An aspartate, set in a loop between a leucine and a glycine, marks the site considered here, a patch of acidic and small hydrophobic residues on the small ubiquitin-related modifier (SUMO) of Chlamydomonadales. The binder is a nanobody of 122 residues. All structures and binding effects are computed rather than measured, and they may be mistaken.

Target sequence: MADVKAEAKAEVINITIKTSDGEVAFKIKKSTKMSKVFAAYAQKKGVPEGHYRFVLDGARIGNDVTAAEIGLEDGDSIDAYVEQLGG

Starting nanobody sequence: QVQLVESGGGVVQAGGSLRLSCAASGSSFRLVVGAWYRQAPGNVRRLVAAIRISGTSANYEDSVRGRFTISRDNAENTVSLQMNSLKPEDTAIYYCNVLAVFTPGGRTYWSWGQGTQVTVSS

Co-folded model of the target and the binder:
């Protein structure tokens, strides 16, 4: 049986972060700060925080927002691109 | 930059309804996220509801779930908040917040409205 809490505000969602190298899935709460997710992604890829920029629906998203604040839904994908240094 | 015009605030009796509207204008942009935040005196601004402009489901803070509905009109670049069963605890300044992408170049910005007062009296 699915172990879904009754009355539970199902605030947990599954998202993926995609690069040209593949995808990494995350199960996160809607209250999660995206900085935590992006840091976990960088760690998994073995690179420093700030190595990637993250894009949702063509818009760069920052670290200081929650999944809820940017309207993330279950099954959404975020694109990651290598950040250009020295500008 | 995107300019936001908020409307629909006011004073209402507990149990009443209000509809807030936020119209975005500017050149060469599209919206990605629409959101409403609120700030009661002495408190930080907190998310009330958010919606992806491309999506159909929305995020709500727990205290408004079932009473408030966020919606969008993509043709009019408008984000709205229907507020039903209002309580005195809903009294706050409500702010529209959008994430927009500008063309050409694809730069993105969060833009805030000026805020509109909602006051719910007993």
């Amino acid at each position: 049986m699915a172990d879904v809490k009754a009355e539970a505000k199902a605030e947990v969602i599954n998202i993926t972060i995609k690069t040209s190298d593949g995808e990494v899935a995350f199960k996160i709460k809607k209250s999660t700060k995206m900085s935590k997710v992006f840091a976990a992604y960088a760690q998994k890829k073995g690179v420093p925080e700030g190595h990637y920029r993250f894009v949702l629906d063509g818009a760069r998203i920052g670290n200081d927002v929650t999944a809820a604040e940017i309207g993330l839904e279950d099954g959404d994908s975020i694109d990651a691109y290598v950040e250009q240094l020295g500008g | 930059q995107v300019q936001l015009v908020e409307s629909g605030g006011g004073v209402v009796q507990a149990g009443g309804s209000l509809r807030l509207s936020c119209a975005a204008s500017g050149s060469s942009f599209r919206l990605v996220v629409g959101a409403w935040y609120r700030q009661a005196p002495g408190n930080v601004r907190r998310l009330v509801a958010a919606i992806r402009i491309s999506g159909t489901s929305a995020n709500y803070e727990d205290s408004v779930r079932g009473r408030f509905t966020i919606s969008r009109d993509n043709a009019e670049n408008t984000v709205s908040l229907q507020m039903n069963s209002l309580k005195p605890e809903d009294t706050a300044i409500y702010y529209c917040n959008v994430l927009a992408v500008f063309t050409p170049g694809g730069r993105t910005y969060w833009s805030w409205g000026q805020g509109t007062q909602v006051t719910v009296s007993s």

Numbering is sequential along each chain and follows no antibody scheme. Substitutions are always in the nanobody, and target residues are marked as such. Each trial is compared with the working design, the best found up to that point.

Trial 1 changes Arg52 to Tyr in CDR2. The arginine forms salt bridges with target Asp57 and Asp76, lies against target Leu56 and Gly71, and hydrogen-bonds to that glycine's backbone. As a result of the substitution, much of the predicted affinity is lost. No reliable pose emerges, plausibly because a neutral, rigid ring cannot pair with the aspartates as a long, positively charged side chain does.

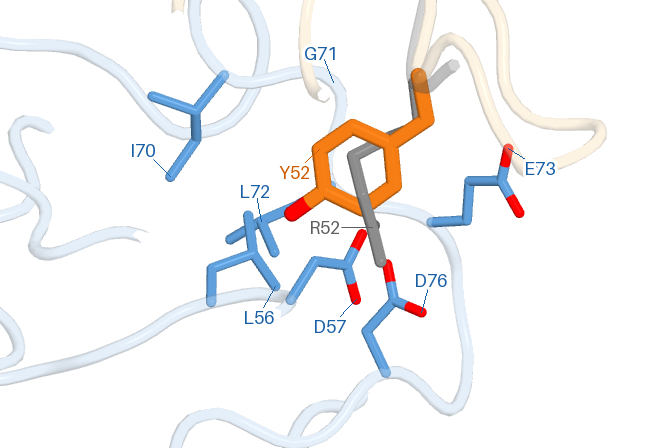
Arg52 to Tyr, overlaid on the earlier pose near target Leu56, Asp57 and Asp76, with the old side chain gray, the new one orange and target residues blue. Here and below, any dashes link polar atoms that lie close in one sampled model; the text goes by what most predictions agree on, which may be fewer bonds.

Trial 2 combines Arg52 to Trp, Thr56 to Phe, Leu99 to Glu and Thr108 to Lys. Arg52 pairs with the target aspartates, and Thr56 grazes target Glu73. In CDR3, Leu99 and Thr108 rest on target Ala59, and Thr108 also hydrogen-bonds to the backbone of target Arg60. Per the model, this set probably impairs recognition severely. The complex has no dependable geometry. Losing the arginine may be enough, though new charges beside a hydrophobic contact could add to the cost.

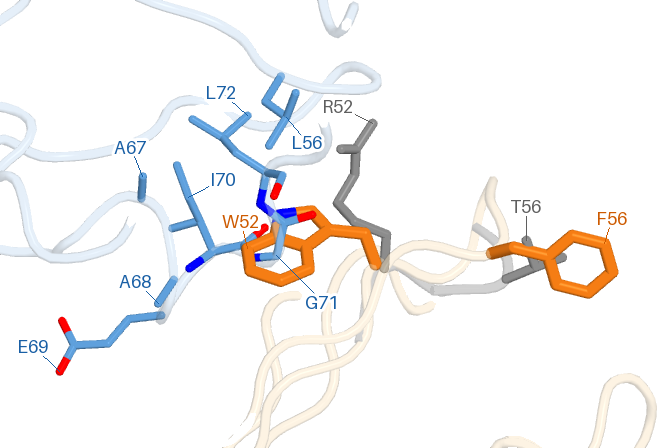
Arg52 to Trp and Thr56 to Phe, overlaid on the earlier pose near target Leu56, Ile70 and Gly71.

Trial 3 makes Arg30 to Thr and Val33 to Trp in CDR1. Arg30 hydrogen-bonds to the backbone of target Asp57, while Val33 sits against target Ile70. Should both be made, recognition is expected to deteriorate sharply. The nanobody cannot be placed with confidence. Threonine may be too short to reach the backbone, or tryptophan too large for the valine's space.

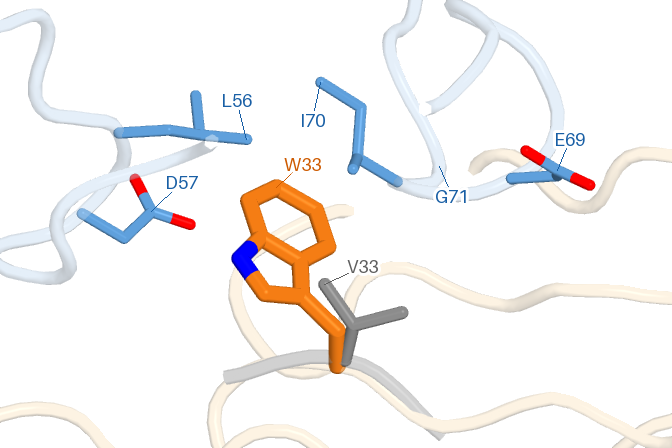
Val33 to Trp, overlaid on the earlier pose near target Glu69, Ile70 and Gly71.

Trial 4 changes Tyr109 to Asp, at a CDR3 position with no persistent target contact. Placed in the working design, the substitution favorably shifts predicted binding and is kept. The aspartate makes no lasting contact either, so the interface does not explain the gain. An effect on loop conformation is one possibility.

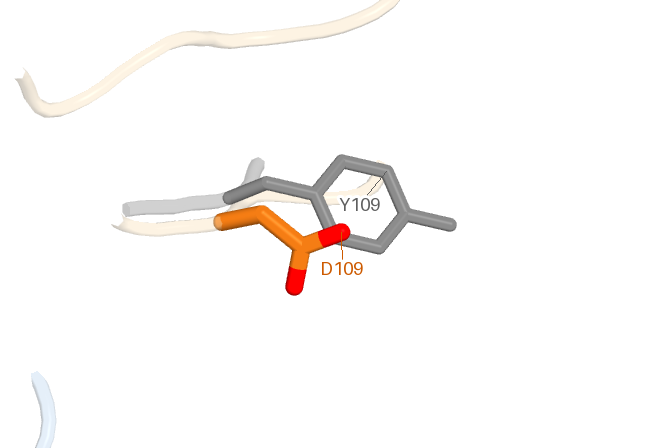
Tyr109 to Asp, with no target residue close enough to be drawn.

Trial 5 introduces Gly55 to Lys, Ala58 to Gly, Phe102 to Asn and Thr108 to Ser. Gly55 and Phe102 make no stable contact, Ala58 brushes target Glu73, and Thr108 engages target Ala59 and the Arg60 backbone. As a result of these substitutions, predicted affinity is gained, and all four are carried forward. Lys55 forms salt bridges with target Glu73 and Asp76, Ser108 preserves the threonine's contacts, and Gly58 and Asn102 have no steady partner. Nanobody Asn59 also picks up a hydrogen bond to the backbone of target Ala68. A positive charge facing an acidic loop is an attractive explanation, but the lysine is not tested alone.

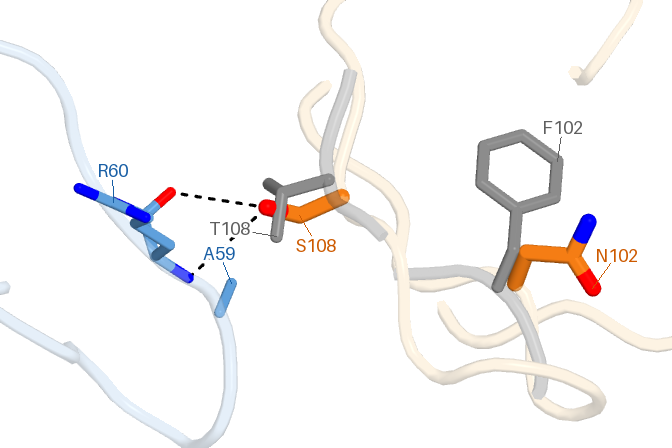
Thr108 to Ser and Phe102 to Asn, shown with target Ala59 and Arg60.

Trial 6 makes Leu99 to Tyr and Ser108 to Tyr. Both original residues lie on target Ala59, and the serine also bonds to the backbone of target Arg60. Per the model, the pair probably impairs recognition, and it is set aside. Tyr99 now hydrogen-bonds to that backbone, while Tyr108 bonds to the backbone of target Gly58 and covers Ala59. However, neither position 99 nor nanobody Val101 still packs against the alanine. The rings seem to disturb a close fit that the new hydrogen bonds do not repay.

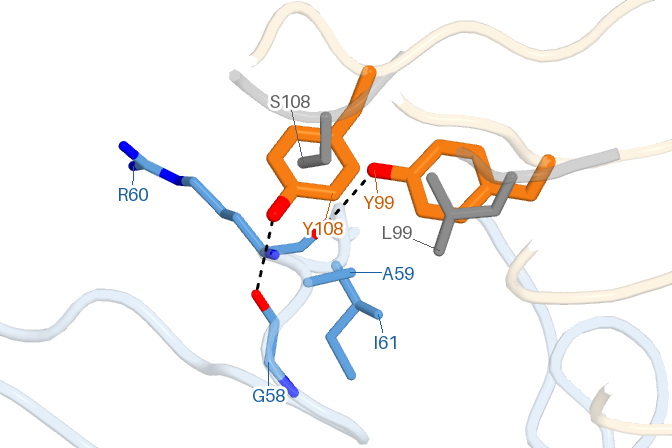
Ser108 to Tyr and Leu99 to Tyr, shown with target Gly58, Ala59 and Arg60.

Trial 7 combines Ala50 to Gly, Ser57 to Gly, Gly58 to Met and Val101 to Gly. In the working design, Ala50 only skims target Ala68, Glu69 and Gly71, Ser57 skims target Glu73, Gly58 has no regular contact, and Val101 rests on target Ala59. Should these be made, modelled recognition will deteriorate greatly. Gly50 loses touch, and Met58 and Gly101 meet the target only faintly. The Gly57 backbone bonds to target Glu73 and nanobody Val32 settles on target Asp57, but the Lys55 bridge to Glu73 disappears. Reduced packing and more flexible loops could both contribute.

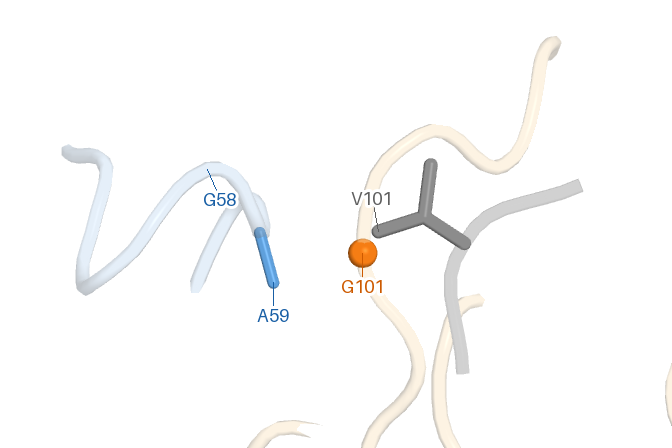
Val101 to Gly, shown with target Gly58 and Ala59.

Trial 8 changes Ser28 to Asp in CDR1 and Ile53 to Met in CDR2, neither of which holds a steady target contact. The pair, when placed in the working design, shifts computed binding favorably and is retained. The new residues also make no lasting contact, although nanobody Val32 gains packing against target Asp57. The benefit may come indirectly from how the loops sit, and it cannot be assigned to either substitution.

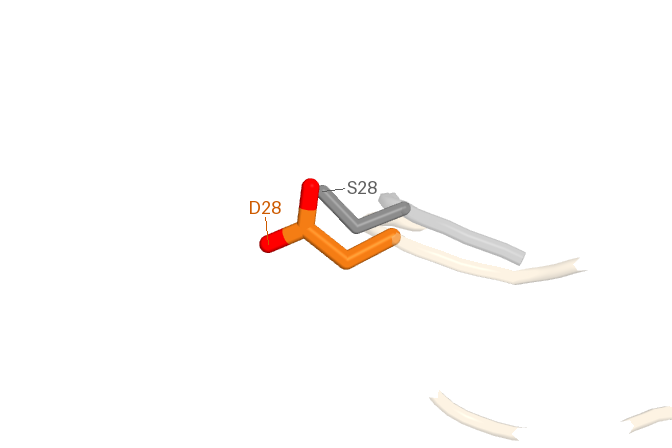
Ser28 to Asp, with no target residue near enough to be shown.

Trial 9 makes Arg52 to Lys and Ser57 to Asp. The arginine bridges target Asp57 and Asp76, and the serine lightly meets target Glu73. As a result of the pair, affinity is predicted to fall. Lys52 retains the packing on target Leu56 and Gly71 and the bridge to Asp76, but lacks the Asp57 bridge and the backbone hydrogen bond. Also lost are nanobody Val32 on target Asp57, Lys55 on target Glu73 and Asn59 on target Ala68. Lysine's amine probably cannot span as many partners as a guanidinium group, and the new aspartate, which grazes Glu73, may be repelled by it.

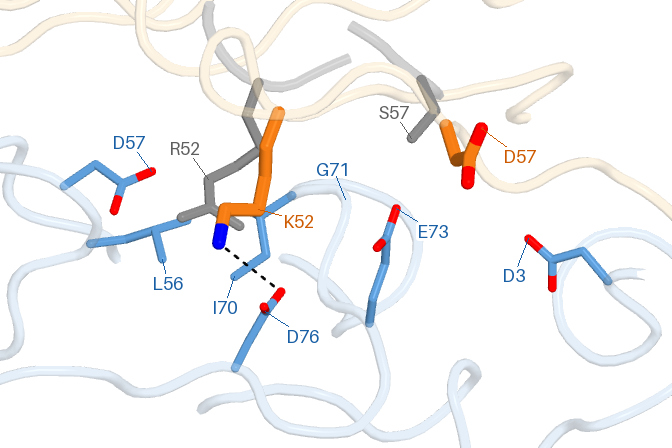
Arg52 to Lys and Ser57 to Asp, shown with target Asp57, Glu73 and Asp76.

Trial 10 changes Val33, which lies against target Ile70, to Leu. Per the model, this probably weakens recognition. Leucine still contacts Ile70, but nanobody Trp110 loses its packing on target Val65. Even a slightly longer side chain appears to unsettle the neighboring fit.

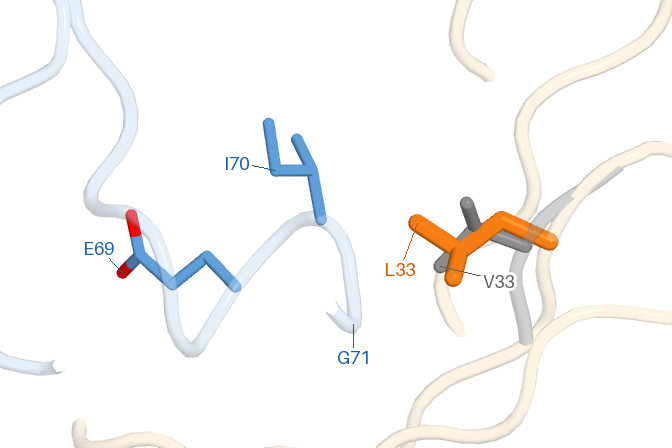
Val33 to Leu, shown with target Glu69, Ile70 and Gly71.

Trial 11 combines Arg52 to Met, Asn59 to Arg, Ser108 to Arg and Trp110 to Phe. Arg52 engages the target aspartates, Asn59 the backbone of target Ala68, Ser108 target Ala59 and Arg60, and Trp110 target Val65 and Ile70. Should all four be made, recognition is predicted to deteriorate drastically. No credible pose is found. Methionine offers length without charge, and arginines elsewhere apparently do not compensate, though any of the four could be responsible.

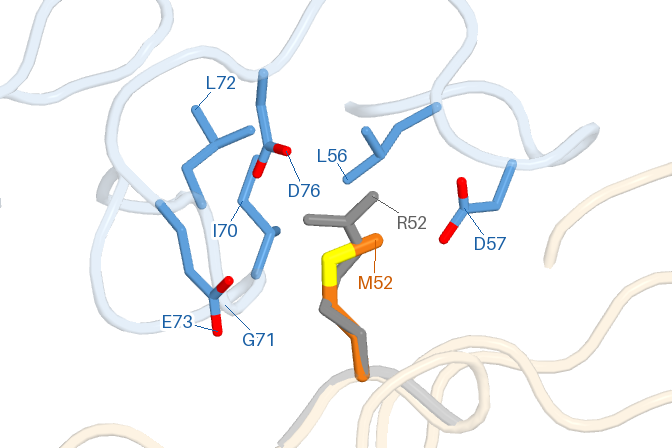
Arg52 to Met, overlaid on the earlier pose near target Leu56, Asp57 and Asp76.

Trial 12 introduces Arg30 to His, Val33 to Tyr, Asn59 to Ile and Trp110 to His. Arg30 and Asn59 bond to the backbone at target Asp57 and Ala68, respectively. Val33 and Trp110 share target Ile70, and the tryptophan also reaches target Val65. In the working design, this set shifts predicted binding very unfavorably. The docking is uncertain. Isoleucine has no side-chain hydrogen-bonding group, and tyrosine and histidine may fit poorly around Ile70, but these effects cannot be separated.

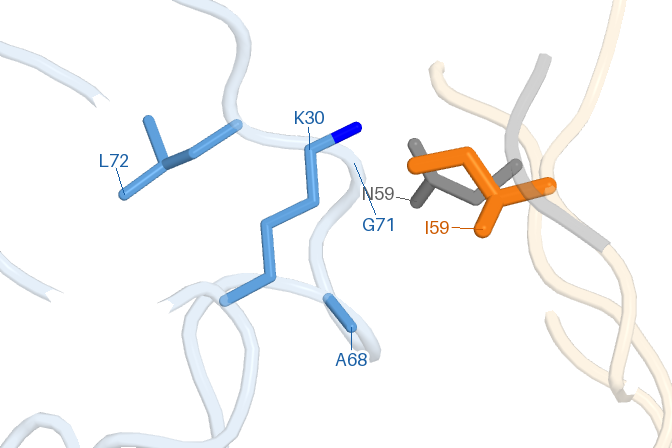
Asn59 to Ile, shown with target Lys30, Ala68 and Gly71.

Trial 13 makes Val32 to Arg, Arg52 to Trp, Lys55 to Tyr and Ser57 to Asn. Val32 lies on target Asp57 and Ala59. Arg52 and Lys55 together bridge target Asp57, Glu73 and Asp76, and Ser57 brushes the glutamate. As a result of these substitutions, a large part of the computed affinity is lost. No trustworthy pose remains, which is consistent with removing the positive charges that face the acidic loops.

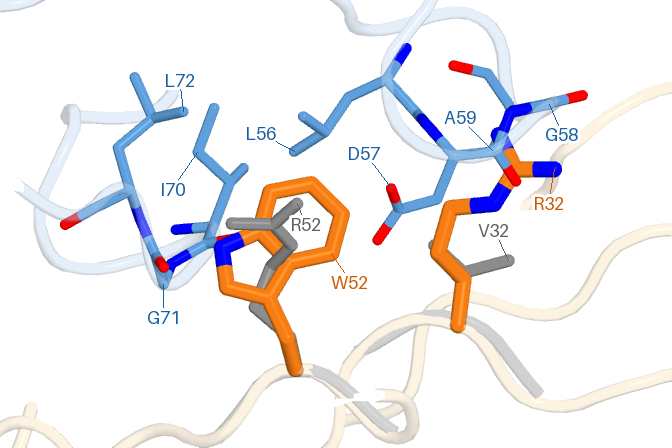
Arg52 to Trp and Val32 to Arg, overlaid on the earlier pose near target Leu56, Asp57 and Ala59.

Trial 14 changes Val33 to Ala and Ser57 to Leu. The valine contacts target Ile70, and the serine is at the edge of target Glu73. Per the model, the pair probably impairs recognition to a large degree. Ala33 scarcely reaches Ile70, while Leu57 stays marginal. Together with trial 10, this suggests a space suited to valine's size, although a leucine beside an acidic residue may share the blame.

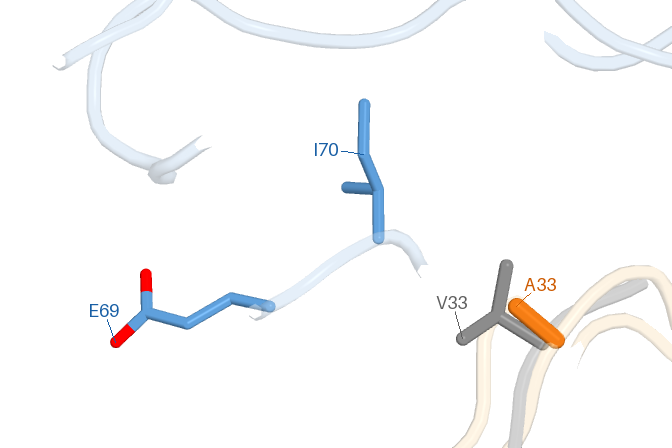
Val33 to Ala, shown with target Glu69 and Ile70.

Trial 15 changes Ser57, with its faint contact to target Glu73, to Thr. Should this be made, recognition is expected to continue essentially unaltered, so the working design keeps serine. Threonine meets Glu73 just as lightly, and this peripheral position seems to have room for an extra methyl group.

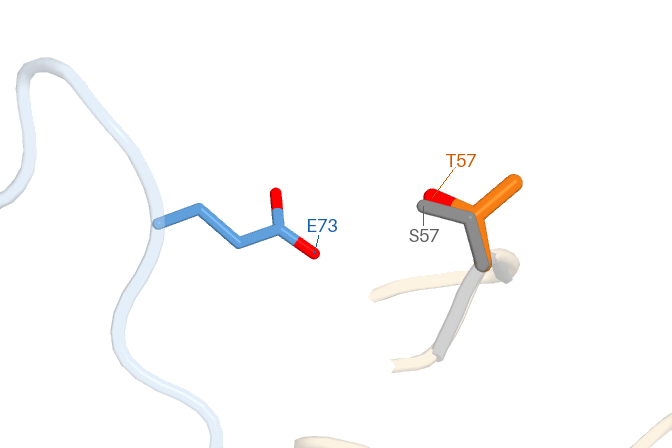
Ser57 to Thr, shown with target Glu73.

Trial 16 pairs Arg30 to His with Arg52 to Tyr. Both arginines engage target Asp57, the first through its backbone and the second through a salt bridge. Placed in the working design, the pair shifts modelled binding steeply downward. The complex cannot be posed reliably. Since Arg52 to Tyr alone does the same in trial 1, little can be inferred about the histidine.

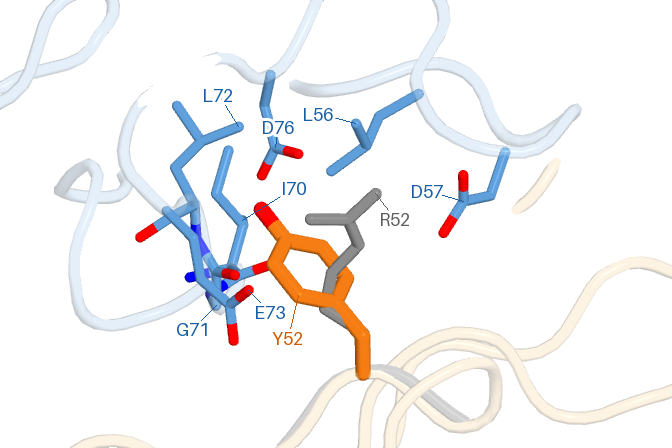
Arg52 to Tyr, overlaid on the earlier pose near target Asp57, Gly71 and Asp76.

Trial 17 combines Val33 to Met, Ala50 to Tyr, Ser54 to Lys and Leu99 to Met. Val33 rests on target Ile70 and Leu99 on target Ala59. Ala50 skims target Ala68, Glu69 and Gly71, and Ser54 hydrogen-bonds to target Asp57. As a result of this set, predicted affinity drops heavily. No convincing pose is obtained. Larger side chains at 33 and 50 may crowd the target helix, and the added positive charge does not rescue the combination.

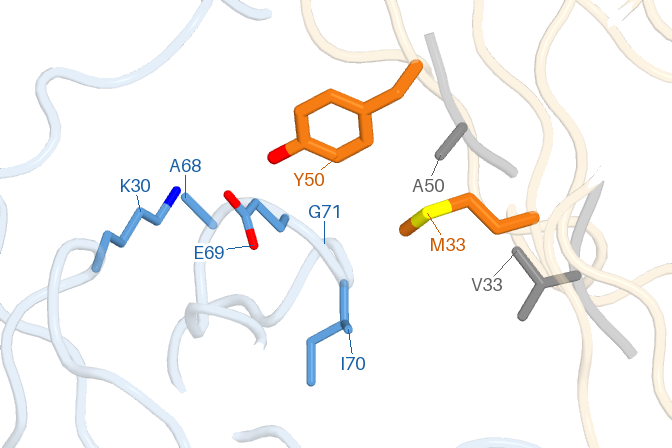
Ala50 to Tyr and Val33 to Met, shown with target Ala68, Glu69 and Ile70.

Trial 18 makes Arg52 to Asn and Val101 to Ile. The arginine links target Asp57, Gly71 and Asp76, and the valine lies on target Ala59. Per the model, the pair probably impairs recognition. Asn52 only hydrogen-bonds to target Asp57, and Ile101 moves onto target Gly58. Nanobody Ala50 gains packing on target Glu69, as does Asn59 on target Lys30 and Gly71, while Val32 leaves target Asp57 and Lys55 releases target Glu73. A short polar residue seems able to preserve a pose without replacing the arginine's salt bridges.

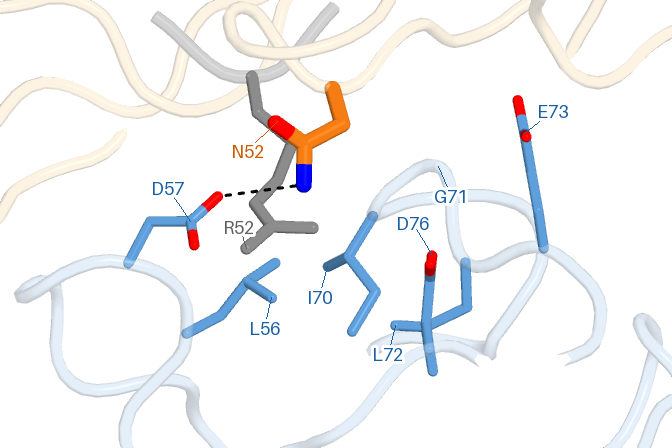
Arg52 to Asn, shown with target Leu56, Asp57 and Asp76.

The best design overall is that of trial 8, which also carries the substitutions of trials 4 and 5. It is predicted to bind far better than the starting nanobody, and its interface is modelled with confidence.

Final nanobody sequence: QVQLVESGGGVVQAGGSLRLSCAASGSDFRLVVGAWYRQAPGNVRRLVAAIRMSKTSGNYEDSVRGRFTISRDNAENTVSLQMNSLKPEDTAIYYCNVLAVNTPGGRSDWSWGQGTQVTVSS

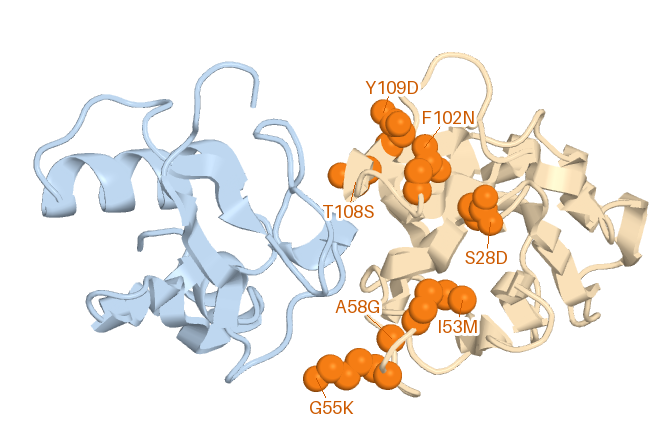
The whole final complex, with the target pale blue, the nanobody pale orange and side chains that differ from the start as orange spheres.

Against this target, the predictions favor positive charge directed at the acidic loops. Arginine at nanobody position 52 is central, pairing with target Asp57 and Asp76 while lying on Leu56 and Gly71. Lys55 extends the pairing to target Glu73, though its own contribution is not isolated. Arg30, Ser54 and Asn59 supply hydrogen bonds to target Asp57 and Ala68.

Around these, the predictions favor closely sized packing: Val33 on target Ile70, Trp110 on target Ile70 and Val65, and Val32, Leu99, Val101 and a small hydroxyl-bearing residue at 108 around target Ala59. Framework Tyr37 and Leu47 meet the target helix at Glu69 but are never varied. Nanobody position 57 accepts serine or threonine, and positions outside the contact surface, such as 109, can offer gains. The predictions argue against replacing Arg52, resizing Val33, crowding target Ala59 with aromatic rings, or exchanging several established contact residues at once.